Designing a minibinder for small nuclear ribonucleoprotein E

The target is eukaryotic small nuclear ribonucleoprotein E, one of the Sm proteins of the spliceosome.

Target sequence: MAYKGPAKVQKVMVQPINLIFRYLQNRSRVQVWIYENITTRIEGHIVGFDEYMNLVLDDAEEFNIKTKNRKELGRIMMKGDNITLIQSLDSTNSSG

Starting binder, 63 residues: MSEKEKTLEYYAKKLRKLAKKKGLSEERIERLISLMKKYGKESPEAAKIGFEAFARFIDYLSQ

Folding the sequences together gives this model.
Amino acid sequence: MAYKGPAKVQKVMVQPINLIFRYLQNRSRVQVWIYENITTRIEGHIVGFDEYMNLVLDDAEEFNIKTKNRKELGRIMMKGDNITLIQSLDSTNSSG
Amino acid sequence: MSEKEKTLEYYAKKLRKLAKKKGLSEERIERLISLMKKYGKESPEAAKIGFEAFARFIDYLSQ
């Protein structure tokens, strides 16, 4: 009996596009988690995106969670395929 | 036609022209327009923001 094709590994967890749009509207600074990278995260303001959740981030920074080092990246694009999770840095339990 | 409907159609037309100029497929263009209309229908400001977000990304691809 053949498999129904193996689940191609873990699928990347991707936030709904409607959440991306709300972050953009609110001008929220976000932290983006990178697929298979548990140490480095990208922070910035979302200023552009497309239907595949590719993002253009402005004032972007690379953040190493182990060393706490930050590196300024300026304006960058992130491929949606590499995004695991997007979180607002503005909404850390302070609102209902 | 209401003000927000006029604004939405204005930006939808602009986005369609930009996407065609950049060579996106008709299927992709229609998806982008549909998304822009979905998120931009709330107000003229939302329509502008949606347009700018997609337009900025499309321009980035051409660089």

All structures here are modeled, so read every effect on binding as a prediction rather than a measurement.

The binder meets the target with its second and third helices. From helix 2, Arg28 forms salt bridges with target Asp50 and Glu51, Leu32 and Leu35 lie against the same acidic patch, and Tyr39 rests on a target helix at Ile17, Asn18 and Phe21. From helix 3, Ile49 also meets that helix, while Ala53, Phe54, Arg56, Phe57 and Tyr60 cover target strands around Val47, Phe49, Val56 and Met77. Ala53 makes a backbone-to-backbone hydrogen bond with target Phe49.

Each mutant is built on, and compared with, the parent sequence, meaning the best design so far. Replacements are always in the binder.

1. Problem: Gly50, in helix 3, only grazes target Phe21. Does Gly50Ala hurt predicted binding? Solution: No, it helps, and this mutant becomes the parent sequence. Ala50 packs against target Phe21. Its methyl group probably fills a small gap beside the ring, and alanine also favors a helix more than glycine does.

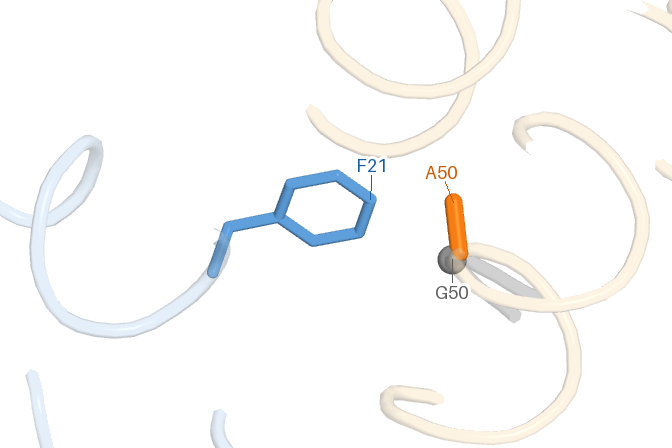
Gly50Ala beside target Phe21, with the old residue in gray, the new one in orange and the target in blue. Dashes in these pictures mark polar contacts in a single prediction; a bond that most other predictions lack is treated as absent in the text.

2. Problem: In helix 2, Arg28 pairs with target Asp50 and Glu51 and leans on target Tyr52, while Lys38 brushes target Asn18. Is it true that Arg28Asn with Lys38Pro would leave binding unaffected? Solution: No, predicted binding drops sharply, and the parent sequence stays. The model cannot place this mutant reliably on the target. Asparagine lacks arginine's charge and reach, and proline tends to break helices, so either could be responsible.

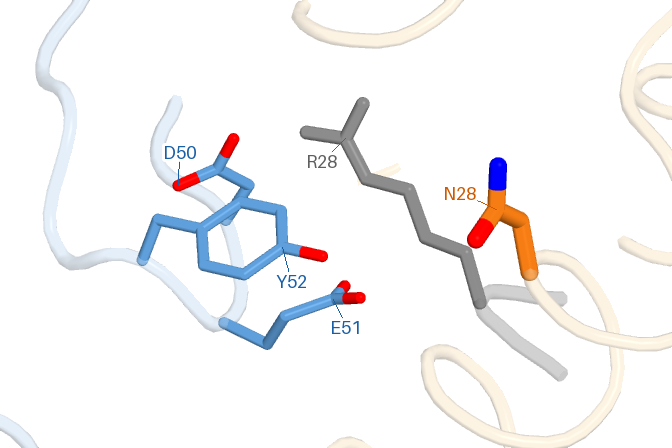
Arg28Asn with target Asp50, Glu51 and Tyr52.

3. Problem: Arg28 holds the acidic patch. Arg56, in helix 3, lies on target Val47 and hydrogen-bonds to its backbone, close to the like charge of target Arg75. Would Arg28Ile with Arg56Ile hurt how the binder sticks? Solution: Yes, it is predicted to hurt badly, and neither is kept. Again no trustworthy pose emerges. Isoleucine can form neither salt bridges nor side-chain hydrogen bonds, which may explain the loss, though the two positions cannot be separated here.

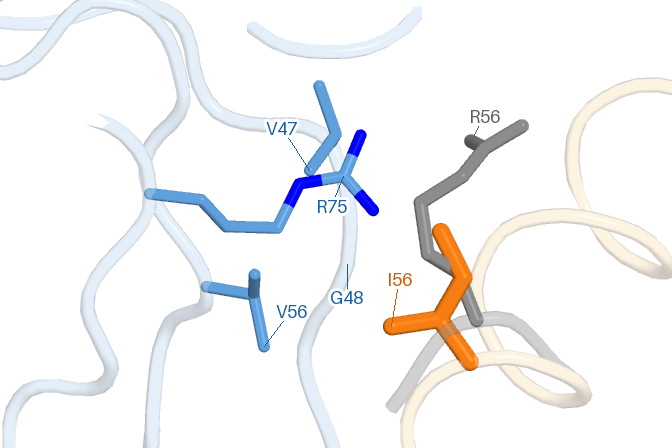
Arg56Ile with target Val47, Gly48, Val56 and Arg75.

4. Problem: Lys38 makes only glancing contact with target Asn18. Does Lys38Gln hurt predicted binding? Solution: Yes, it does, so lysine stays. Gln38 touches target Asn18 just as lightly, and the contacts do not explain the drop.

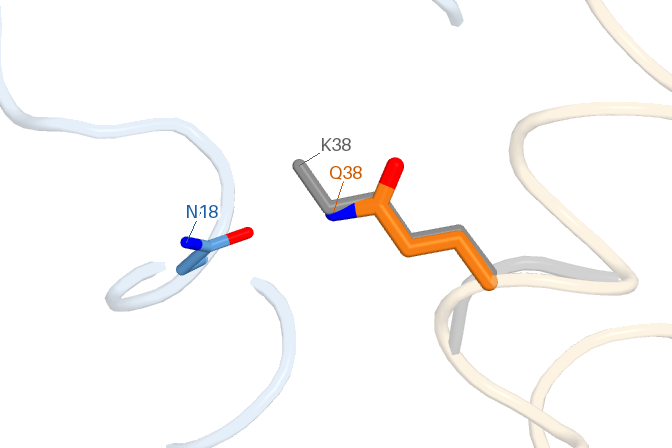
Lys38Gln near target Asn18.

5. Problem: Phe57, in helix 3, rests on target Phe49, Asp50, Asn54 and Val56. Is it true that Phe57His would leave binding unaffected? Solution: No, binding is expected to drop, and the replacement is discarded. The binder takes a different pose, with His57 against target Met13 and Gln15 and hydrogen-bonded to the backbone of target Val14. A polar ring may be a poor match for the partly hydrophobic original site.

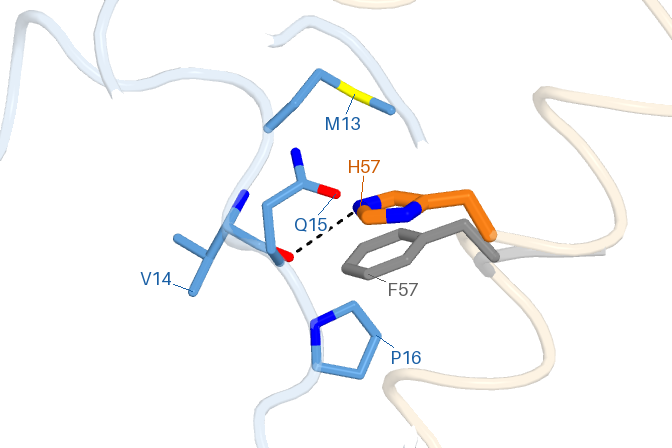
Phe57His, with the old binder laid onto the new pose, near target Met13, Val14, Gln15 and Pro16.

6. Problem: Leu35 lies against target Glu51, and Ile49 against target Phe21 and Gln25. Would Leu35Glu with Ile49Asn hurt how the binder sticks? Solution: Yes, it is predicted to hurt, and the parent sequence stands. Glu35 still meets target Glu51, while Asn49 keeps only target Phe21. The binder also loses the salt bridge from Arg31 to target Glu51, the contact of Leu32 with target Asp50, and a hydrogen bond from Tyr39 to target Asn18. Repulsion between acids and reduced hydrophobic cover are both plausible causes.

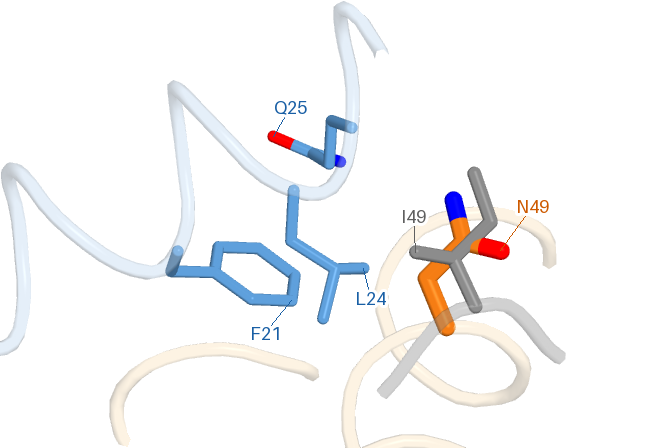
Ile49Asn with target Phe21, Leu24 and Gln25.

7. Problem: Tyr39 sits on target Ile17, Asn18 and Phe21, hydrogen-bonding to Asn18, and Ile49 touches target Phe21 and Gln25. Does Tyr39Leu with Ile49Leu hurt predicted binding? Solution: No, it helps greatly, and both enter the parent sequence. Leu39 gives up the hydrogen bonds but keeps the packing and reaches target Phe49, while Leu49 adds target Leu24. Leu35 now meets target Ile17 and Ala46 meets target Phe21, although Ala53 leaves target Leu24. Together, the leucines seem to fit this hydrophobic face more closely.

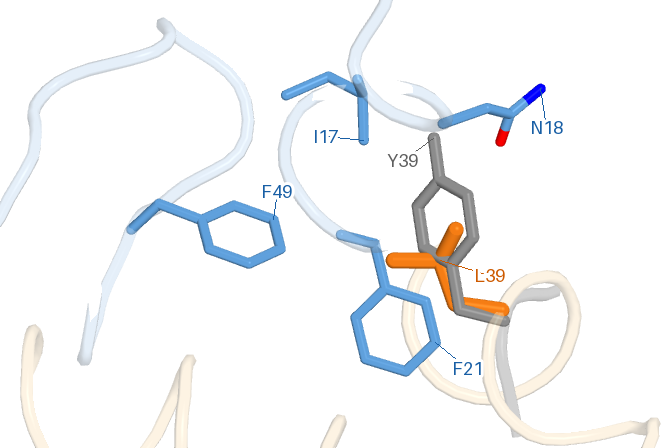
Tyr39Leu with target Ile17, Asn18, Phe21 and Phe49.

8. Problem: Leu39 nestles among target Ile17, Asn18, Phe21 and Phe49. Is it true that Leu39Arg would leave binding unaffected? Solution: No, predicted binding falls steeply, so leucine stays. Arg39 hydrogen-bonds to target Asn18 and touches Phe21, but loses Ile17 and Phe49. Leu35 also leaves target Ile17, and Arg28 no longer packs against target Glu51. A hydrogen bond apparently cannot repay the cost of putting a charge in this greasy site.

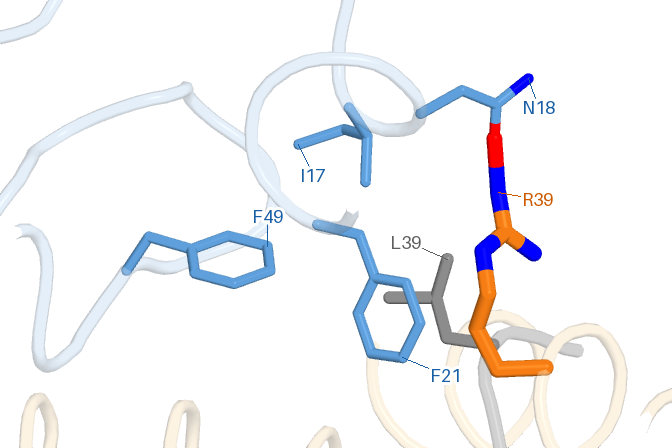
Leu39Arg with target Ile17, Asn18, Phe21 and Phe49.

9. Problem: Glu42, in a loop, skims target Gln25. Leu49 covers target Phe21, Leu24 and Gln25, and Ala53 sits on target Phe49, bonded backbone to backbone. Would Glu42Ser, Leu49Asn and Ala53Tyr hurt how the binder sticks? Solution: Yes, a large loss is predicted, and none is kept. Ser42 makes no lasting contact, and Asn49 hardly reaches the target helix. Tyr53 spreads over target Phe21, Leu24, Gly48 and Phe49, hydrogen-bonding to the last one's backbone. Arg31 gains target Tyr52 and Lys38 gains target Ile17, but Arg28 loses its salt bridge to target Asp50 and its contact with Tyr52. The bulky tyrosine may shift the binder while asparagine weakens its hydrophobic hold.

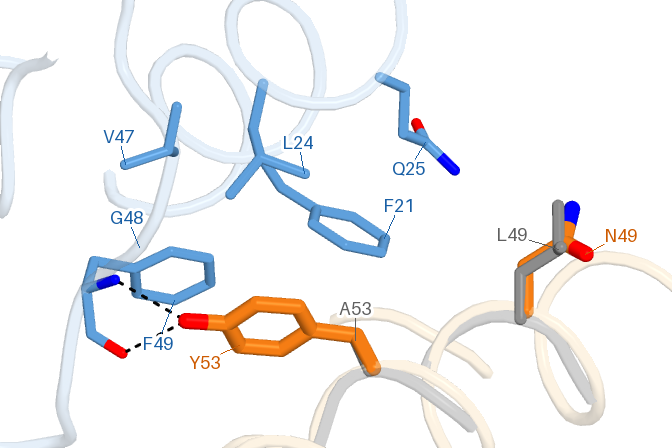
Ala53Tyr and Leu49Asn, with the old binder laid onto the new pose, beside target Phe21, Leu24, Gln25, Val47, Gly48 and Phe49.

10. Problem: Leu39 and Leu49 both press on target Phe21 and its neighbors, and Arg56 bonds to the backbone of target Val47. Do Leu39Phe, Leu49Tyr and Arg56His hurt predicted binding? Solution: Yes, they do, and the parent sequence is retained. The new residues keep the same packing partners, and His56 keeps the hydrogen bond. Ala53 regains target Leu24, but Leu35 loses target Ile17 and Ala46 loses target Phe21. The larger rings may hold their neighbors off the surface, though histidine could contribute too.

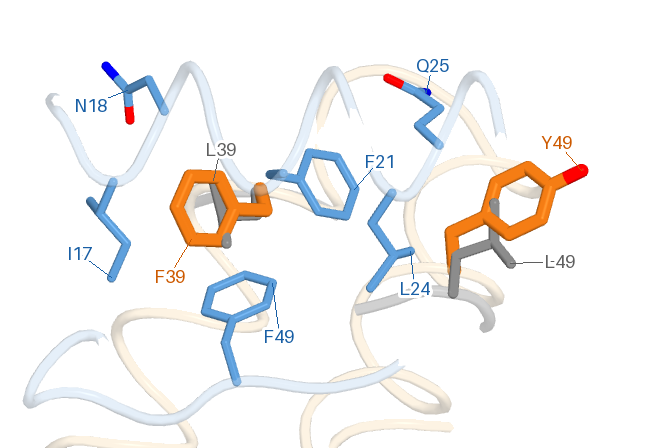
Leu39Phe and Leu49Tyr with target Ile17, Asn18, Phe21, Leu24, Gln25 and Phe49.

11. Problem: Ala46, in helix 3, touches target Phe21, and Arg56 bonds to target Val47 near target Arg75. Is it true that Ala46Glu with Arg56Thr would leave binding unaffected? Solution: Yes, predicted binding is essentially unaffected, and the parent sequence stays. Glu46 keeps target Phe21 and adds a hydrogen bond to target Gln25. Thr56 lies on target Val47 and Gly48, shedding both the hydrogen bond and the charge repulsion, which may roughly cancel.

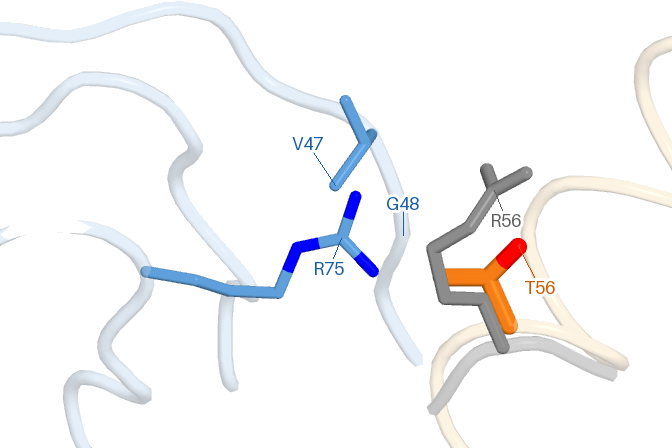
Arg56Thr with target Val47, Gly48 and Arg75.

12. Problem: Leu35 touches target Ile17 and Glu51, Ala50 touches target Phe21, and Tyr60, late in helix 3, covers target Val56, Arg75 and Met77. Would Leu35Phe, Ala50Glu and Tyr60Pro hurt how the binder sticks? Solution: Yes, they are predicted to hurt severely, and all are dropped. The model finds no dependable placement. Crowding at 35, a buried charge at 50 or a distorted helix at 60 could each be the cause.

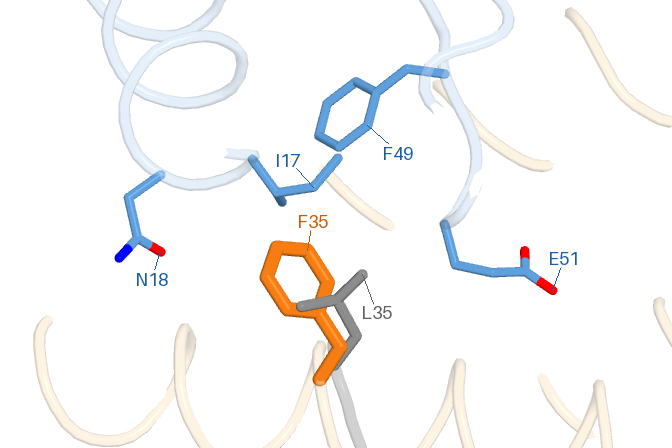
Leu35Phe, with the mutant laid onto the earlier design's pose, near target Ile17, Asn18, Phe49 and Glu51.

13. Problem: The binder's Lys21, in helix 1, has no regular target contact. Leu49 covers target Phe21, Leu24 and Gln25, and Arg56 bonds to target Val47. Do Lys21Arg, Leu49Ile and Arg56Thr hurt predicted binding? Solution: No, it is essentially unchanged, and none is carried forward. Arg21 stays clear of the target, Ile49 loses target Leu24, and Thr56 again rests on target Val47 and Gly48. Either aliphatic residue seems acceptable at 49, hinting that Leu39 supplies much of the gain in mutant 7.

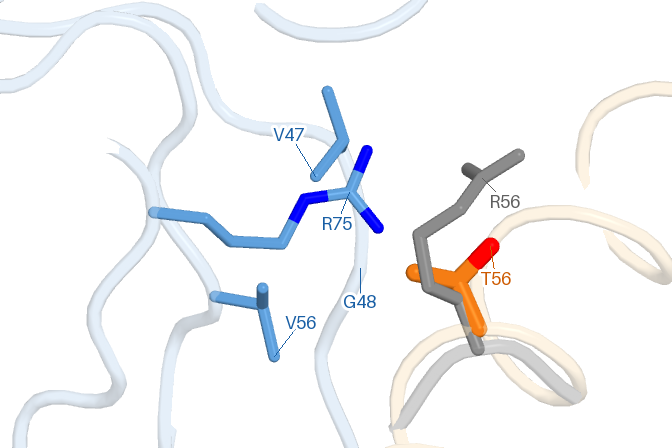
Arg56Thr with target Val47, Gly48, Val56 and Arg75.

14. Problem: Arg56 bonds to target Val47, Tyr60 covers target Val56, Arg75 and Met77, and nearby Leu61 has no stable target contact. Is it true that Arg56Thr, Tyr60Val and Leu61Gln would leave binding unaffected? Solution: No, predicted binding rises, and all three join the parent sequence. Thr56 lies on target Val47 and Gly48, Val60 touches only target Val56, and Gln61 stays off the target. The contacts do not readily explain the gain. Since Arg56Thr also appears in two neutral mutants, the benefit may depend on position 60 or 61.

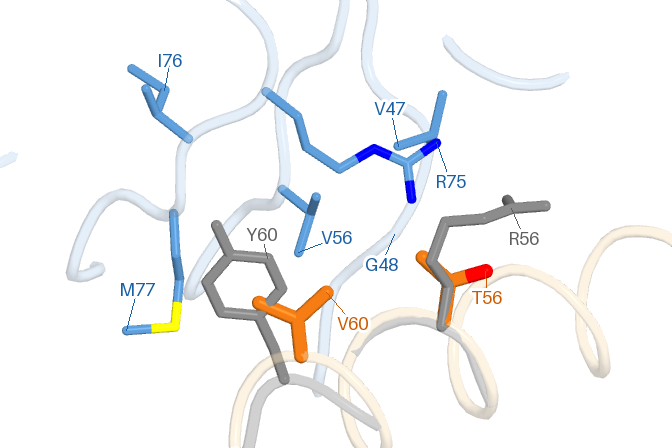
Arg56Thr and Tyr60Val with target Val47, Gly48, Val56, Arg75, Ile76 and Met77.

15. Problem: Arg28 pairs with target Asp50 and Glu51, Phe54 rests on target Phe49 and Asp50, and Thr56 on target Val47 and Gly48. Would Arg28Trp, Phe54Tyr and Thr56Ile hurt how the binder sticks? Solution: Yes, a steep decline is predicted, and none is adopted. Trp28 scarcely touches the acids, Tyr54 keeps its partners, and Ile56 retains only target Val47. Leu32 loses target Glu51, and Leu39 loses target Asn18. The missing salt bridges are the likeliest cause, though they are not tested alone.

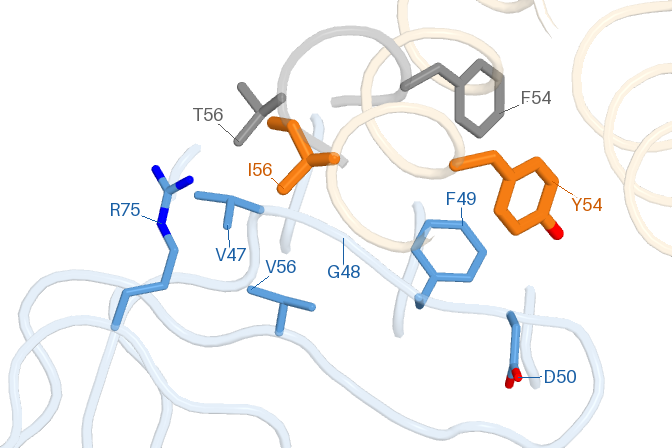
Thr56Ile and Phe54Tyr with target Val47, Gly48, Phe49, Asp50, Val56 and Arg75.

16. Problem: Phe54 and Phe57 both cover target Phe49 and Asp50, and Phe57 extends to target Asn54, Val56 and Met77. Does Phe54Ile with Phe57Ala hurt predicted binding? Solution: No, it is about the same, and the parent sequence stays. Ile54 only brushes target Phe49, which is also all that Ala57 touches. However, Thr56 gains target Val56, Val60 gains target Met77, and Gln61 hydrogen-bonds to target Asp50. These neighbors may make up for the missing rings.

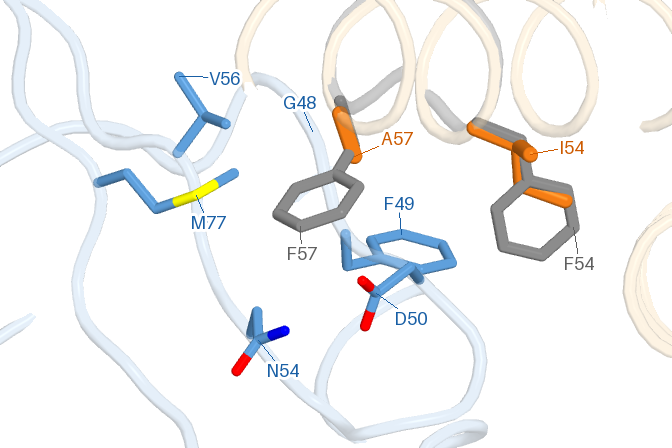
Phe57Ala and Phe54Ile with target Gly48, Phe49, Asp50, Asn54, Val56 and Met77.

17. Problem: Ala46 rests against target Phe21. Is it true that Ala46Glu alone would leave binding unaffected? Solution: Yes, the prediction is essentially unaffected, so alanine stays. Glu46 keeps that contact and hydrogen-bonds to target Gln25. Such a bond probably gains little over those both groups could make with water.

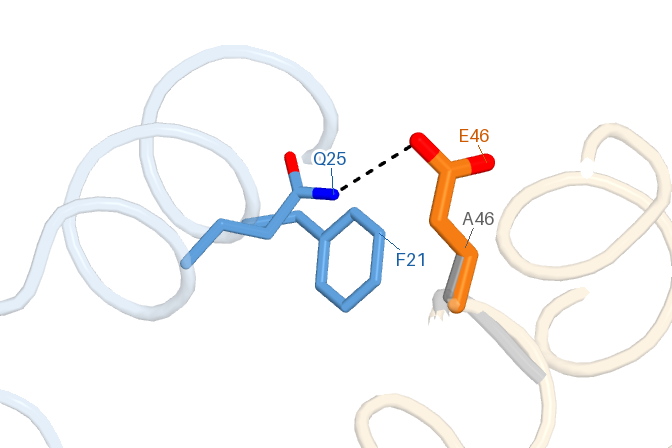
Ala46Glu with target Phe21 and Gln25.

The best design overall is mutant 14, which carries Tyr39Leu, Ile49Leu, Gly50Ala, Arg56Thr, Tyr60Val and Leu61Gln. It is predicted to bind far better than the starting design, and its interface is modeled with confidence.

Final sequence: MSEKEKTLEYYAKKLRKLAKKKGLSEERIERLISLMKKLGKESPEAAKLAFEAFATFIDVQSQ

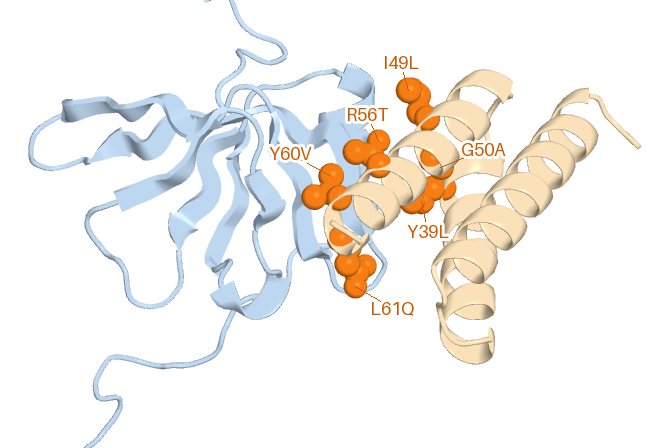
The whole final complex, with the target in pale blue, the binder in pale orange and the side chains that differ from the start as orange spheres.

What does this target want from a binder? On the hydrophobic face formed by target Ile17, Phe21, Leu24 and Phe49, the predictions favor compact nonpolar side chains: leucine at binder positions 35 and 39, leucine or isoleucine at 49, and alanine at 50. They also favor keeping Ala53, whose backbone bonds to target Phe49.

At target Asp50, Glu51 and Tyr52, they favor positive charge, supplied by Arg28 and supported by Arg31. Every mutant lacking Arg28 fares far worse, although each carries other replacements too. The target strands appear more forgiving. Thr56 and Val60, accompanied by Gln61, suit them, and the rings at 54 and 57 can give way together to smaller nonpolar residues.

The predictions argue against arginine at 39, histidine at 57 and glutamine at 38. With less certainty, because these come in combinations, they also disfavor asparagine at 49, large rings at 35, 39, 49 or 53, acids at 35 or 50, and proline within the binding helices.